Interviewer: The target is a bacterial tyrosine specific protein phosphatases domain-containing protein.

Target sequence: MIRIPDTRLHVGGKVDAELRHDDAWAVVNTAKTVHCEIMGWGNRPPSDHPKYVELEDGQLLSFNWVDGAAYLFDFQDRGVERFTRALDFIDRWYPTKDILINCDQGQSRSPTVALLYLAKRLGTLPDTSFAHARESFQVIYPPYAPKGIADFVSTSWNEIR

Starting minibinder: MEYTREELEELYEAAKEKAERTGNPKIAIPAAALLRHLRRGFDPDKDDELMELINQIKWKLRQ

Modelled complex:
């Protein structure tokens, strides 16, 4: 787990999320594997379930995201909406809680959401483009290694507020 | 989940037809990705990306 300097924002993997279940933490899960564990789903998650893609329960927001091609982040054509919901959820808890954003390894999905929050809400990264924000973010978060989520966010940069 | 090759080929052809009829790249791009999986071989039980692609295409076909 890495704390983003001068923020209440933390980025990590599955193990970091497993340790943060108390009232002091608000958690954004960005990994399908963790989402399925939260829901109690095995190898065949019910794709017609109302919480298949996303769940919010108090101080937990969870997304069923797979770290693959960009179109995977636009399930039901609601990718922009879901990223925006993540930023709104972080805004809700940021004044009073520590924030963890996790995926499986903390390298792609979860740090991308942190990058978005810094650029779009805190104003500590450039909001000119994903490429400009990424340049600065890579220094702050050296493990950053996004896959297709970067392409989705870059293409949707001005729509995600 | 066990999808047969025939089932995925049928899904691809339905997605391709809808993409051509609507001109919608949000259907065409996933359809092309499914075709690439069919050509290179696949294991649906071990491929979360393919699983979500299938589910995404099925949703788009129902709309």
């Amino acid at each position: 787990m890495i704390r983003i300097p001068d923020t209440r924002l933390h980025v990590g993997g599955k193990v970091d999320a497993e340790l943060r279940h108390d009232d002091a933490w608000a958690v954004v899960n960005t990994a399908k594997t963790v989402h399925c564990e939260i829901m109690g789903w095995g190898n065949r998650p019910p794709s017609d379930h109302p919480k298949y893609v996303e769940l919010e329960d108090g101080q937990l927001l969870s997304f069923n995201w797979v770290d693959g091609a960009a179109y995977l982040f636009d399930f039901q054509d609601r990718g922009v909406e879901r990223f925006t919901r993540a930023l709104d959820f972080i805004d809700r808890w940021y004044p009073t809680k520590d924030i963890l954003i996790n995926c499986d390894q903390g390298q792609s999905r979860s740090p991308t959401v942190a990058l978005l929050y810094l650029a779009k809400r805190l104003g500590t990264l450039p909001d000119t483009s994903f490429a400009h924000a990424r340049e600065s973010f890579q220094v702050i978060y050296p493990p950053y290694a996004p896959k297709g989520i970067a392409d989705f966010v870059s293409t949707s940069w001005n729509e995600i507020r | 989940m066990e999808y047969t090759r025939e089932e995925l080929e049928e899904l691809y052809e339905a997605a391709k037809e809808k993409a051509e009829r609507t001109g919608n790249p949000k259907i065409a791009i996933p359809a092309a990705a499914l075709l690439r999986h069919l050509r290179r071989g696949f294991d649906p039980d071990k491929d979360d990306e393919l699983m979500e692609l299938i589910n995404q295409i099925k949703w788009k076909l129902r709309q």

All structures and binding outcomes here are computed predictions, not measurements.

The first trial is E52T. The binder's E52, on helix 3, forms a salt bridge with target K32, hydrogen-bonds to target Y52, and rests against that ring and V66. Does the variant lose or gain affinity?

Designer: Neither, as predicted, so the starting design remains the template. Threonine gives up those contacts and touches target L72. Binder N55 gains a hydrogen bond to target S47, while binder P30 and E49 lose contacts with target Y71 and A69. The glutamate appears dispensable.

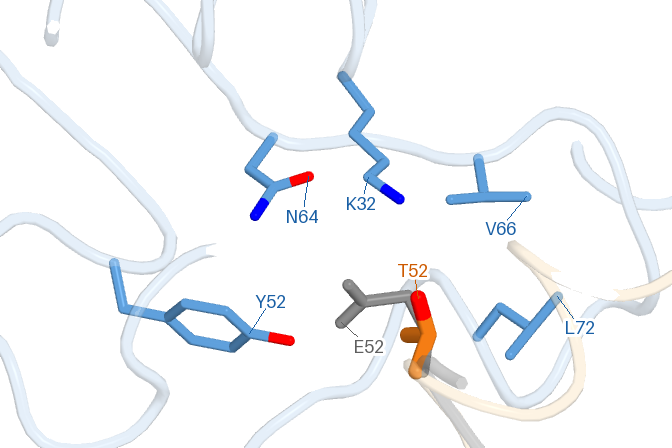
E52T, with the old side chain gray, the new one orange, and target K32, Y52, V66 and L72 blue. Here and below, any dashes link polar atoms that lie close in one sampled model; the text follows the consensus of the predictions, so the two can differ.

Interviewer: Next come E49K and L53F, both on helix 3. E49 hydrogen-bonds to the backbone of target A69 and touches L72, and L53 lies against target Y71. Is this variant a stronger binder?

Designer: No, it's predicted to be far weaker, with no reliable placement on the target. Charge reversal or crowding by the larger ring could be responsible.

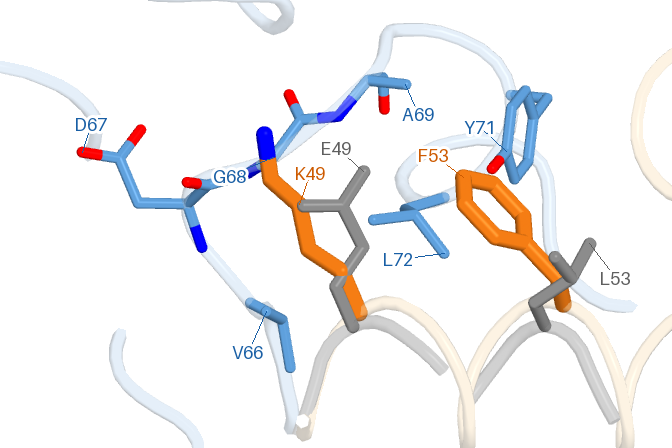
E49K and L53F laid onto the template's pose, near target A69, Y71 and L72.

Interviewer: Will E49K with E52R, replacing the glutamates that reach target A69 and K32, let the binder engage more strongly?

Designer: No, far less strongly in the prediction, and the binding arrangement is again uncertain. Two new positive charges may be unwelcome near target K32, though neither mutation is isolated.

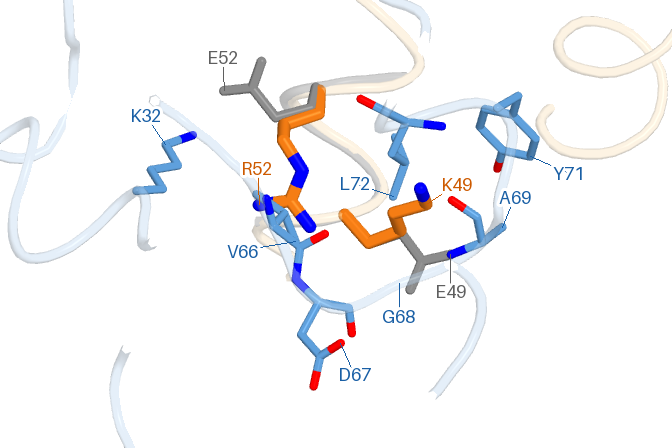
E52R and E49K overlaid on the template's pose, with target K32, V66, A69 and L72.

Interviewer: F42L changes a binder loop residue with no lasting target contact, and L53A shortens the leucine against target Y71. Is affinity lost or gained?

Designer: Predicted affinity is about the same, and the template stays. A53 only grazes target Y71 and L72. New contacts may compensate: binder K26 pairs with target D77, I29 meets target Y71, and N55 hydrogen-bonds to target S47.

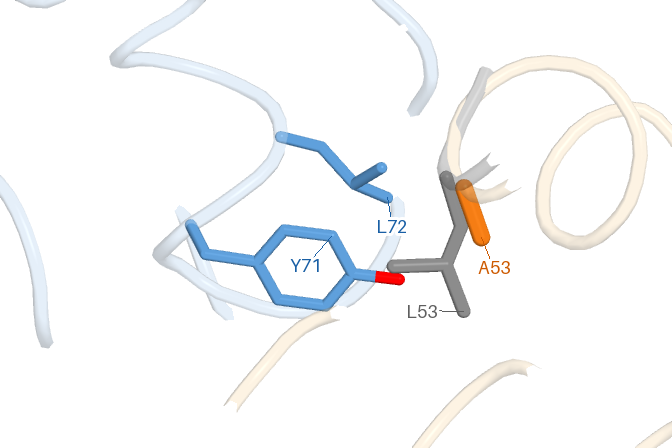
L53A beside target Y71 and L72.

Interviewer: E52S and K60E replace the helix 3 residues that form salt bridges with target K32 and D77. Do they make a stronger binder?

Designer: No, a much weaker one is predicted, without a dependable bound position. Since threonine is tolerated at binder position 52, I suspect repulsion between E60 and target D77, but serine may contribute.

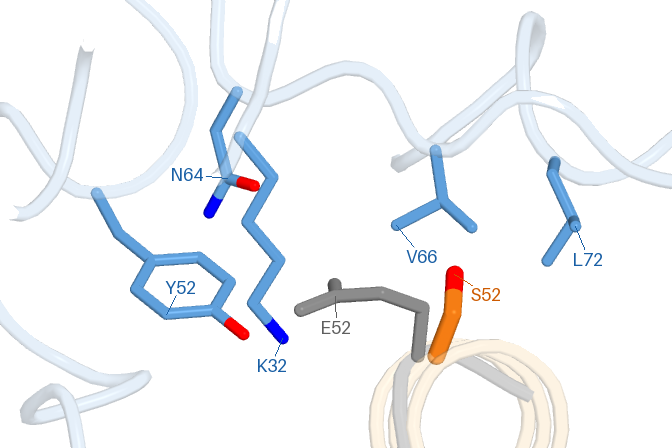
E52S placed on the template's pose, near target K32, Y52 and V66.

Interviewer: Now take E52M and Q56M. E52 has its polar links to target K32 and Y52, while Q56, a turn along, hydrogen-bonds to the backbone of target Y71 and touches Y71 and F75. Will the binder engage more strongly?

Designer: Yes, more strongly by prediction, and this becomes the template. M52 lies against target Y52, V66, L72 and F75, and M56 against target Y71, L72 and F75. Binder I29 and N55 add packing, though E49 loses its hydrogen bond. Flexible, nonpolar methionines probably suit this hydrophobic patch better than polar groups, which are costly to bury. The credit belongs to the pair.

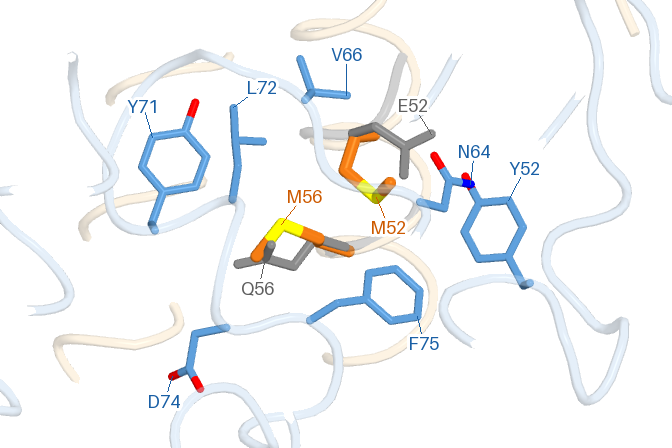
E52M and Q56M among target Y52, V66, Y71, L72 and F75.

Interviewer: M52N and K60N replace a methionine on that patch and the lysine paired with target D77. Does affinity fall or rise relative to the template?

Designer: Predicted affinity falls steeply, and no trustworthy pose emerges. Short, polar and uncharged, asparagine probably supplies neither the hydrophobic cover nor the charge pairing.

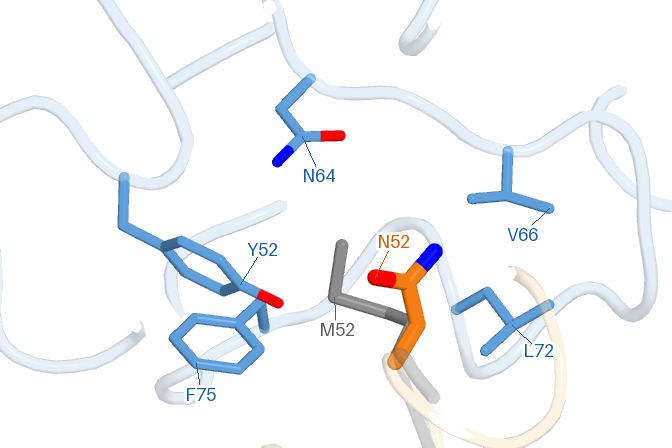
M52N laid onto the template's pose, with target Y52, V66, L72 and F75.

Interviewer: On helix 2, binder P30 now only brushes target Y71. Is the P30V variant a stronger binder?

Designer: Yes, it's predicted to be stronger, and V30 joins the template. Valine settles against target Y71, although binder D45 loses a salt bridge with target R44. The branched side chain likely gives the ring a better nonpolar surface to rest on.

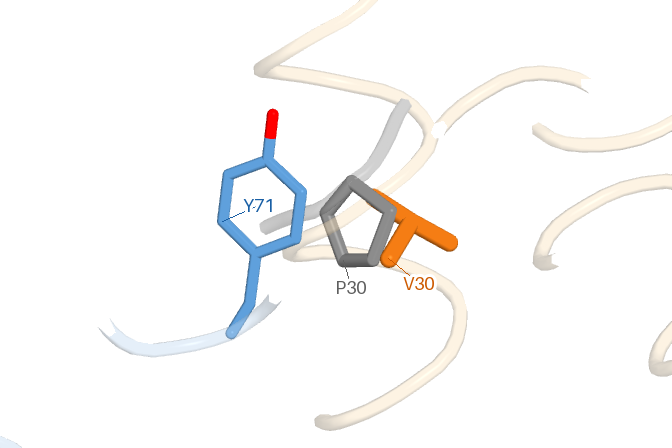
P30V next to target Y71.

Interviewer: Binder A32, also on helix 2, makes no consistent target contact. Will A32S strengthen engagement?

Designer: No, modelled binding is about as strong, so alanine stays. Serine doesn't engage the target either, which may be why it matters little.

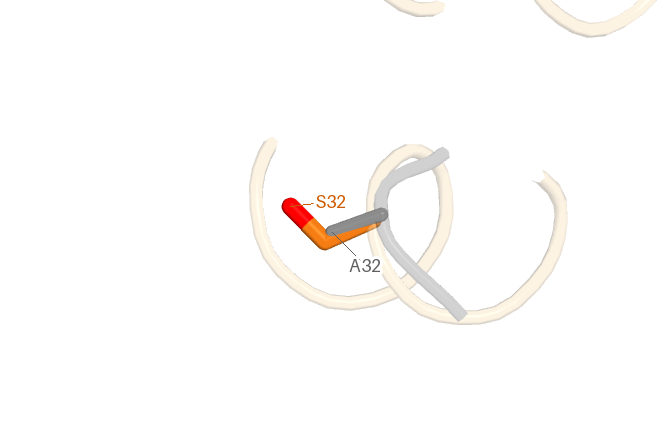
A32S, with no target residue close enough to draw.

Interviewer: I29Y replaces a helix 2 isoleucine that leans on target Y71. Could you tell me whether it loses or gains affinity?

Designer: It loses predicted affinity. The tyrosine still touches target Y71, so the contacts don't explain the loss. Its ring may simply be too bulky here.

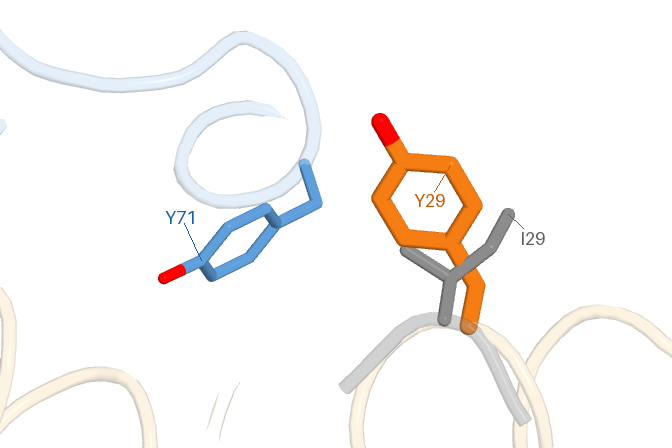
I29Y alongside target Y71.

Interviewer: Next are D48E and L53W. Binder D48, on helix 3, forms a salt bridge with target K32 and touches V66, while L53 meets target Y71. Is this a stronger binder?

Designer: No, it's computed to be far weaker. E48 touches target K32 but loses the salt bridge and the V66 contact. W53 spreads over target A69, Y71 and L72. Binder K26 trades its bridge with target D74 for contact with Y71, and binder A33 leaves that ring. Tryptophan may crowd its neighbours, but either mutation could be costly.

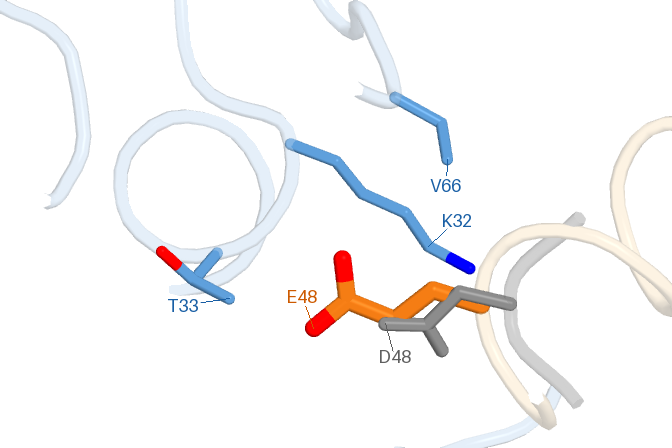
D48E near target K32, T33 and V66.

Interviewer: Will E49Q and L53F, at residues touching target L72 and Y71 respectively, let the binder hold on more strongly?

Designer: No, much less strongly, according to the prediction. Q49 touches target V66 and L72, and F53 stays on target Y71. Binder W59 gains contact with target D77, while binder D48 loses target V66. These shifts hardly explain so large a drop. Each variant with an aromatic at binder position 53 has fared badly, suggesting limited room, but each also changes a nearby acidic residue.

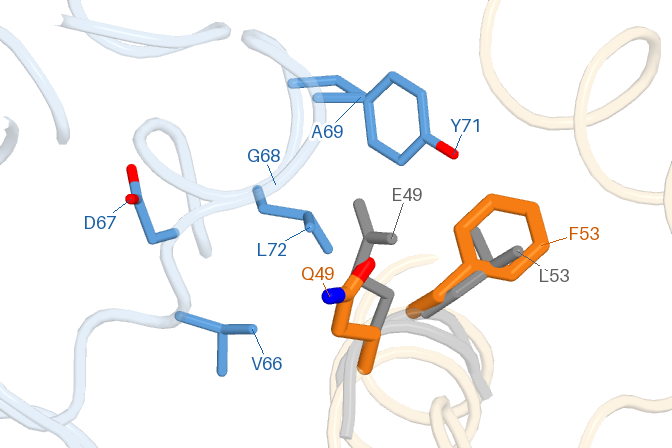
E49Q and L53F with target V66, Y71 and L72.

Interviewer: I29T and A33G shrink two helix 2 residues that both rest on target Y71. Does the variant lose or gain affinity?

Designer: It gains predicted affinity, and both mutations enter the template. T29 keeps its contact with target Y71, while G33 scarcely reaches it. Smaller residues may let the ring sit more comfortably, though no new contact accounts for the gain and neither mutation is tested alone.

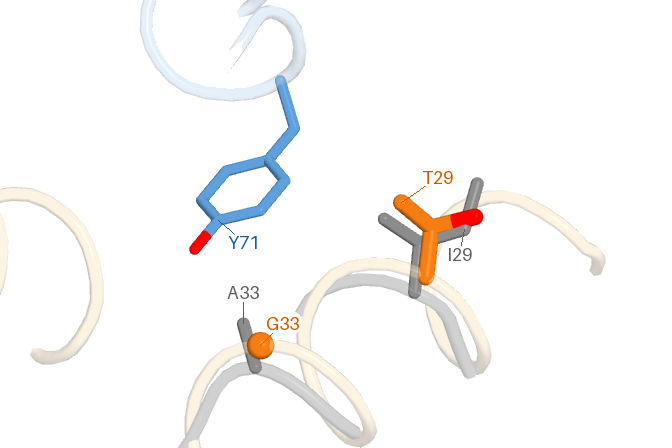
I29T and A33G around target Y71.

Interviewer: T29K changes that threonine on target Y71, and D48R the binder aspartate contacting target K32 and V66. Is the result a stronger binder?

Designer: No, it's expected to be far weaker. K29 and R48 only skim those partners, the salt bridge is gone, and binder E49 loses a contact with target V66. Repulsion between arginine and target K32 is plausible, as is a poor fit for the long lysine.

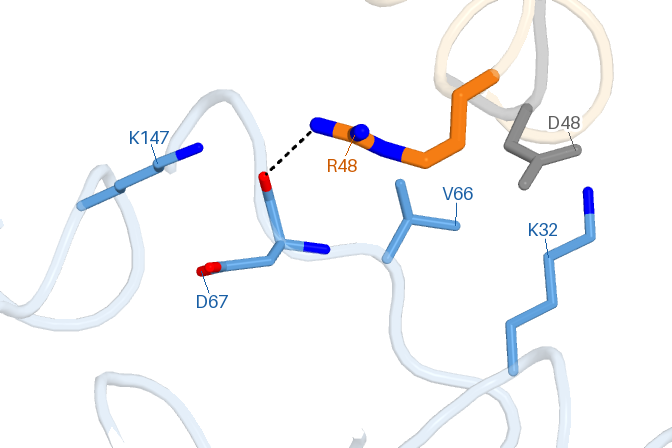
D48R near target K32, V66, D67 and K147.

Interviewer: R36K alters a helix 2 arginine that just grazes target Y71, and D48L replaces the aspartate paired with target K32. Will the binder engage more strongly?

Designer: No, less strongly, as modelled. K36 has no lasting target contact. L48 still touches target K32 and V66 but cannot form a salt bridge. Binder E2 also loses its bridge to target R44, and E49 its contact with target V66. The missing charge pairs are a likely cause.

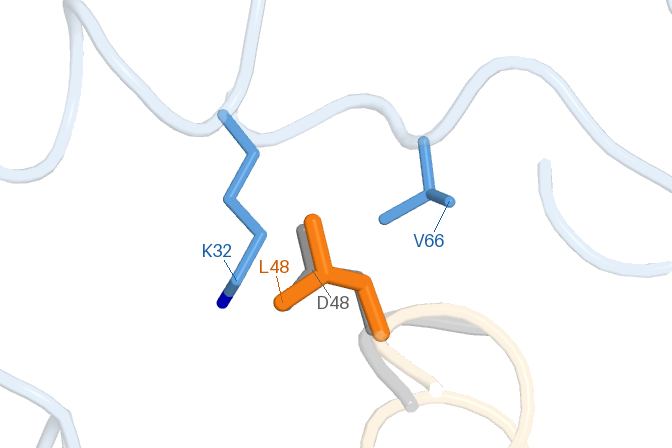
D48L beside target K32 and V66.

Interviewer: E2M replaces the binder loop glutamate paired with target R44, and M52Y the methionine covering target Y52, V66, L72 and F75. Is affinity lost or gained?

Designer: It's lost in the prediction, so the template stays. M2 touches target R44 without a salt bridge. The new tyrosine keeps the methionine's partners and hydrogen-bonds to the backbone of target N64, and binder N55 reaches target F75. However, binder D48 and E49 lose target V66, and E49 also loses target G68. The ring may displace that part of helix 3, or the lost charge pair may outweigh the gains.

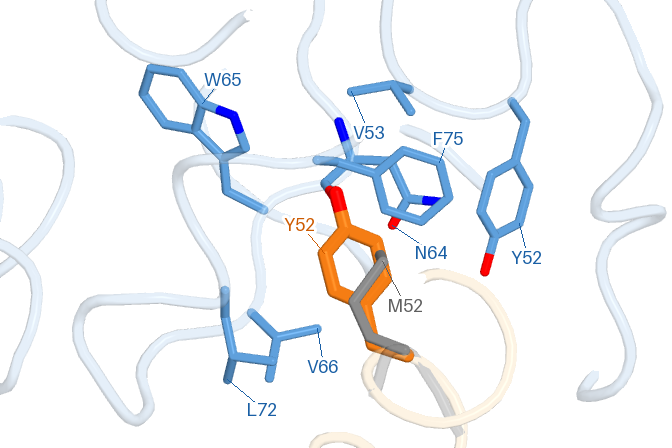
Binder M52Y among target Y52, N64, V66, L72 and F75.

Interviewer: Which design comes out best overall?

Designer: The one carrying I29T, P30V, A33G, E52M and Q56M. It has a confidently modelled interface and is predicted to bind far better than the start.

Its sequence: MEYTREELEELYEAAKEKAERTGNPKIATVAAGLLRHLRRGFDPDKDDELMMLINMIKWKLRQ

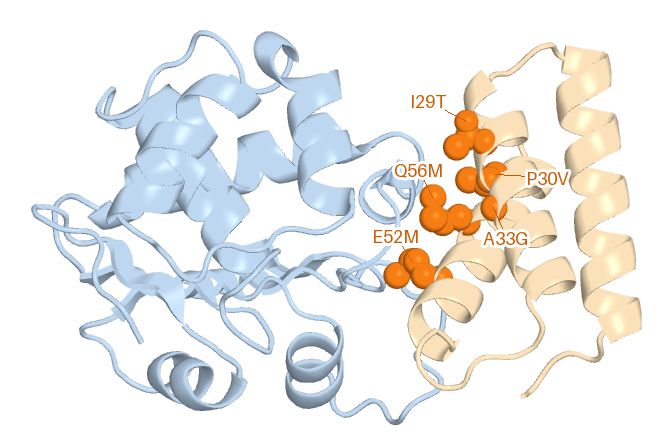
The whole final complex, with the target pale blue, the binder pale orange, and side chains that differ from the start as orange spheres.

Interviewer: What does this target want from a binder?

Designer: The predictions favor a nonpolar centre with matched charges around it. On helix 3, methionines at 52 and 56 cover the patch formed by target Y52, V66, Y71, L72 and F75. Target Y71 also suits modestly sized binder neighbours: threonine at 29, valine at 30, glycine at 33 and leucine at 53.

At the rim, binder D48 pairs with target K32, K26 with target D74, K60 with target D77, E2 and D47 with target R44, and R62 with the target's own D48. Binder E49 lies against target V66, G68 and L72, N55 hydrogen-bonds to target Y52, and W59 rests on target Q76.

The predictions argue against tyrosine at binder position 29. Less certainly, because these mutations come in pairs, they disfavor aromatics at 52 or 53, asparagine or serine at 52, positive charge at 29, 48, 49 or 52, and giving up the binder's D48, E49 or K60.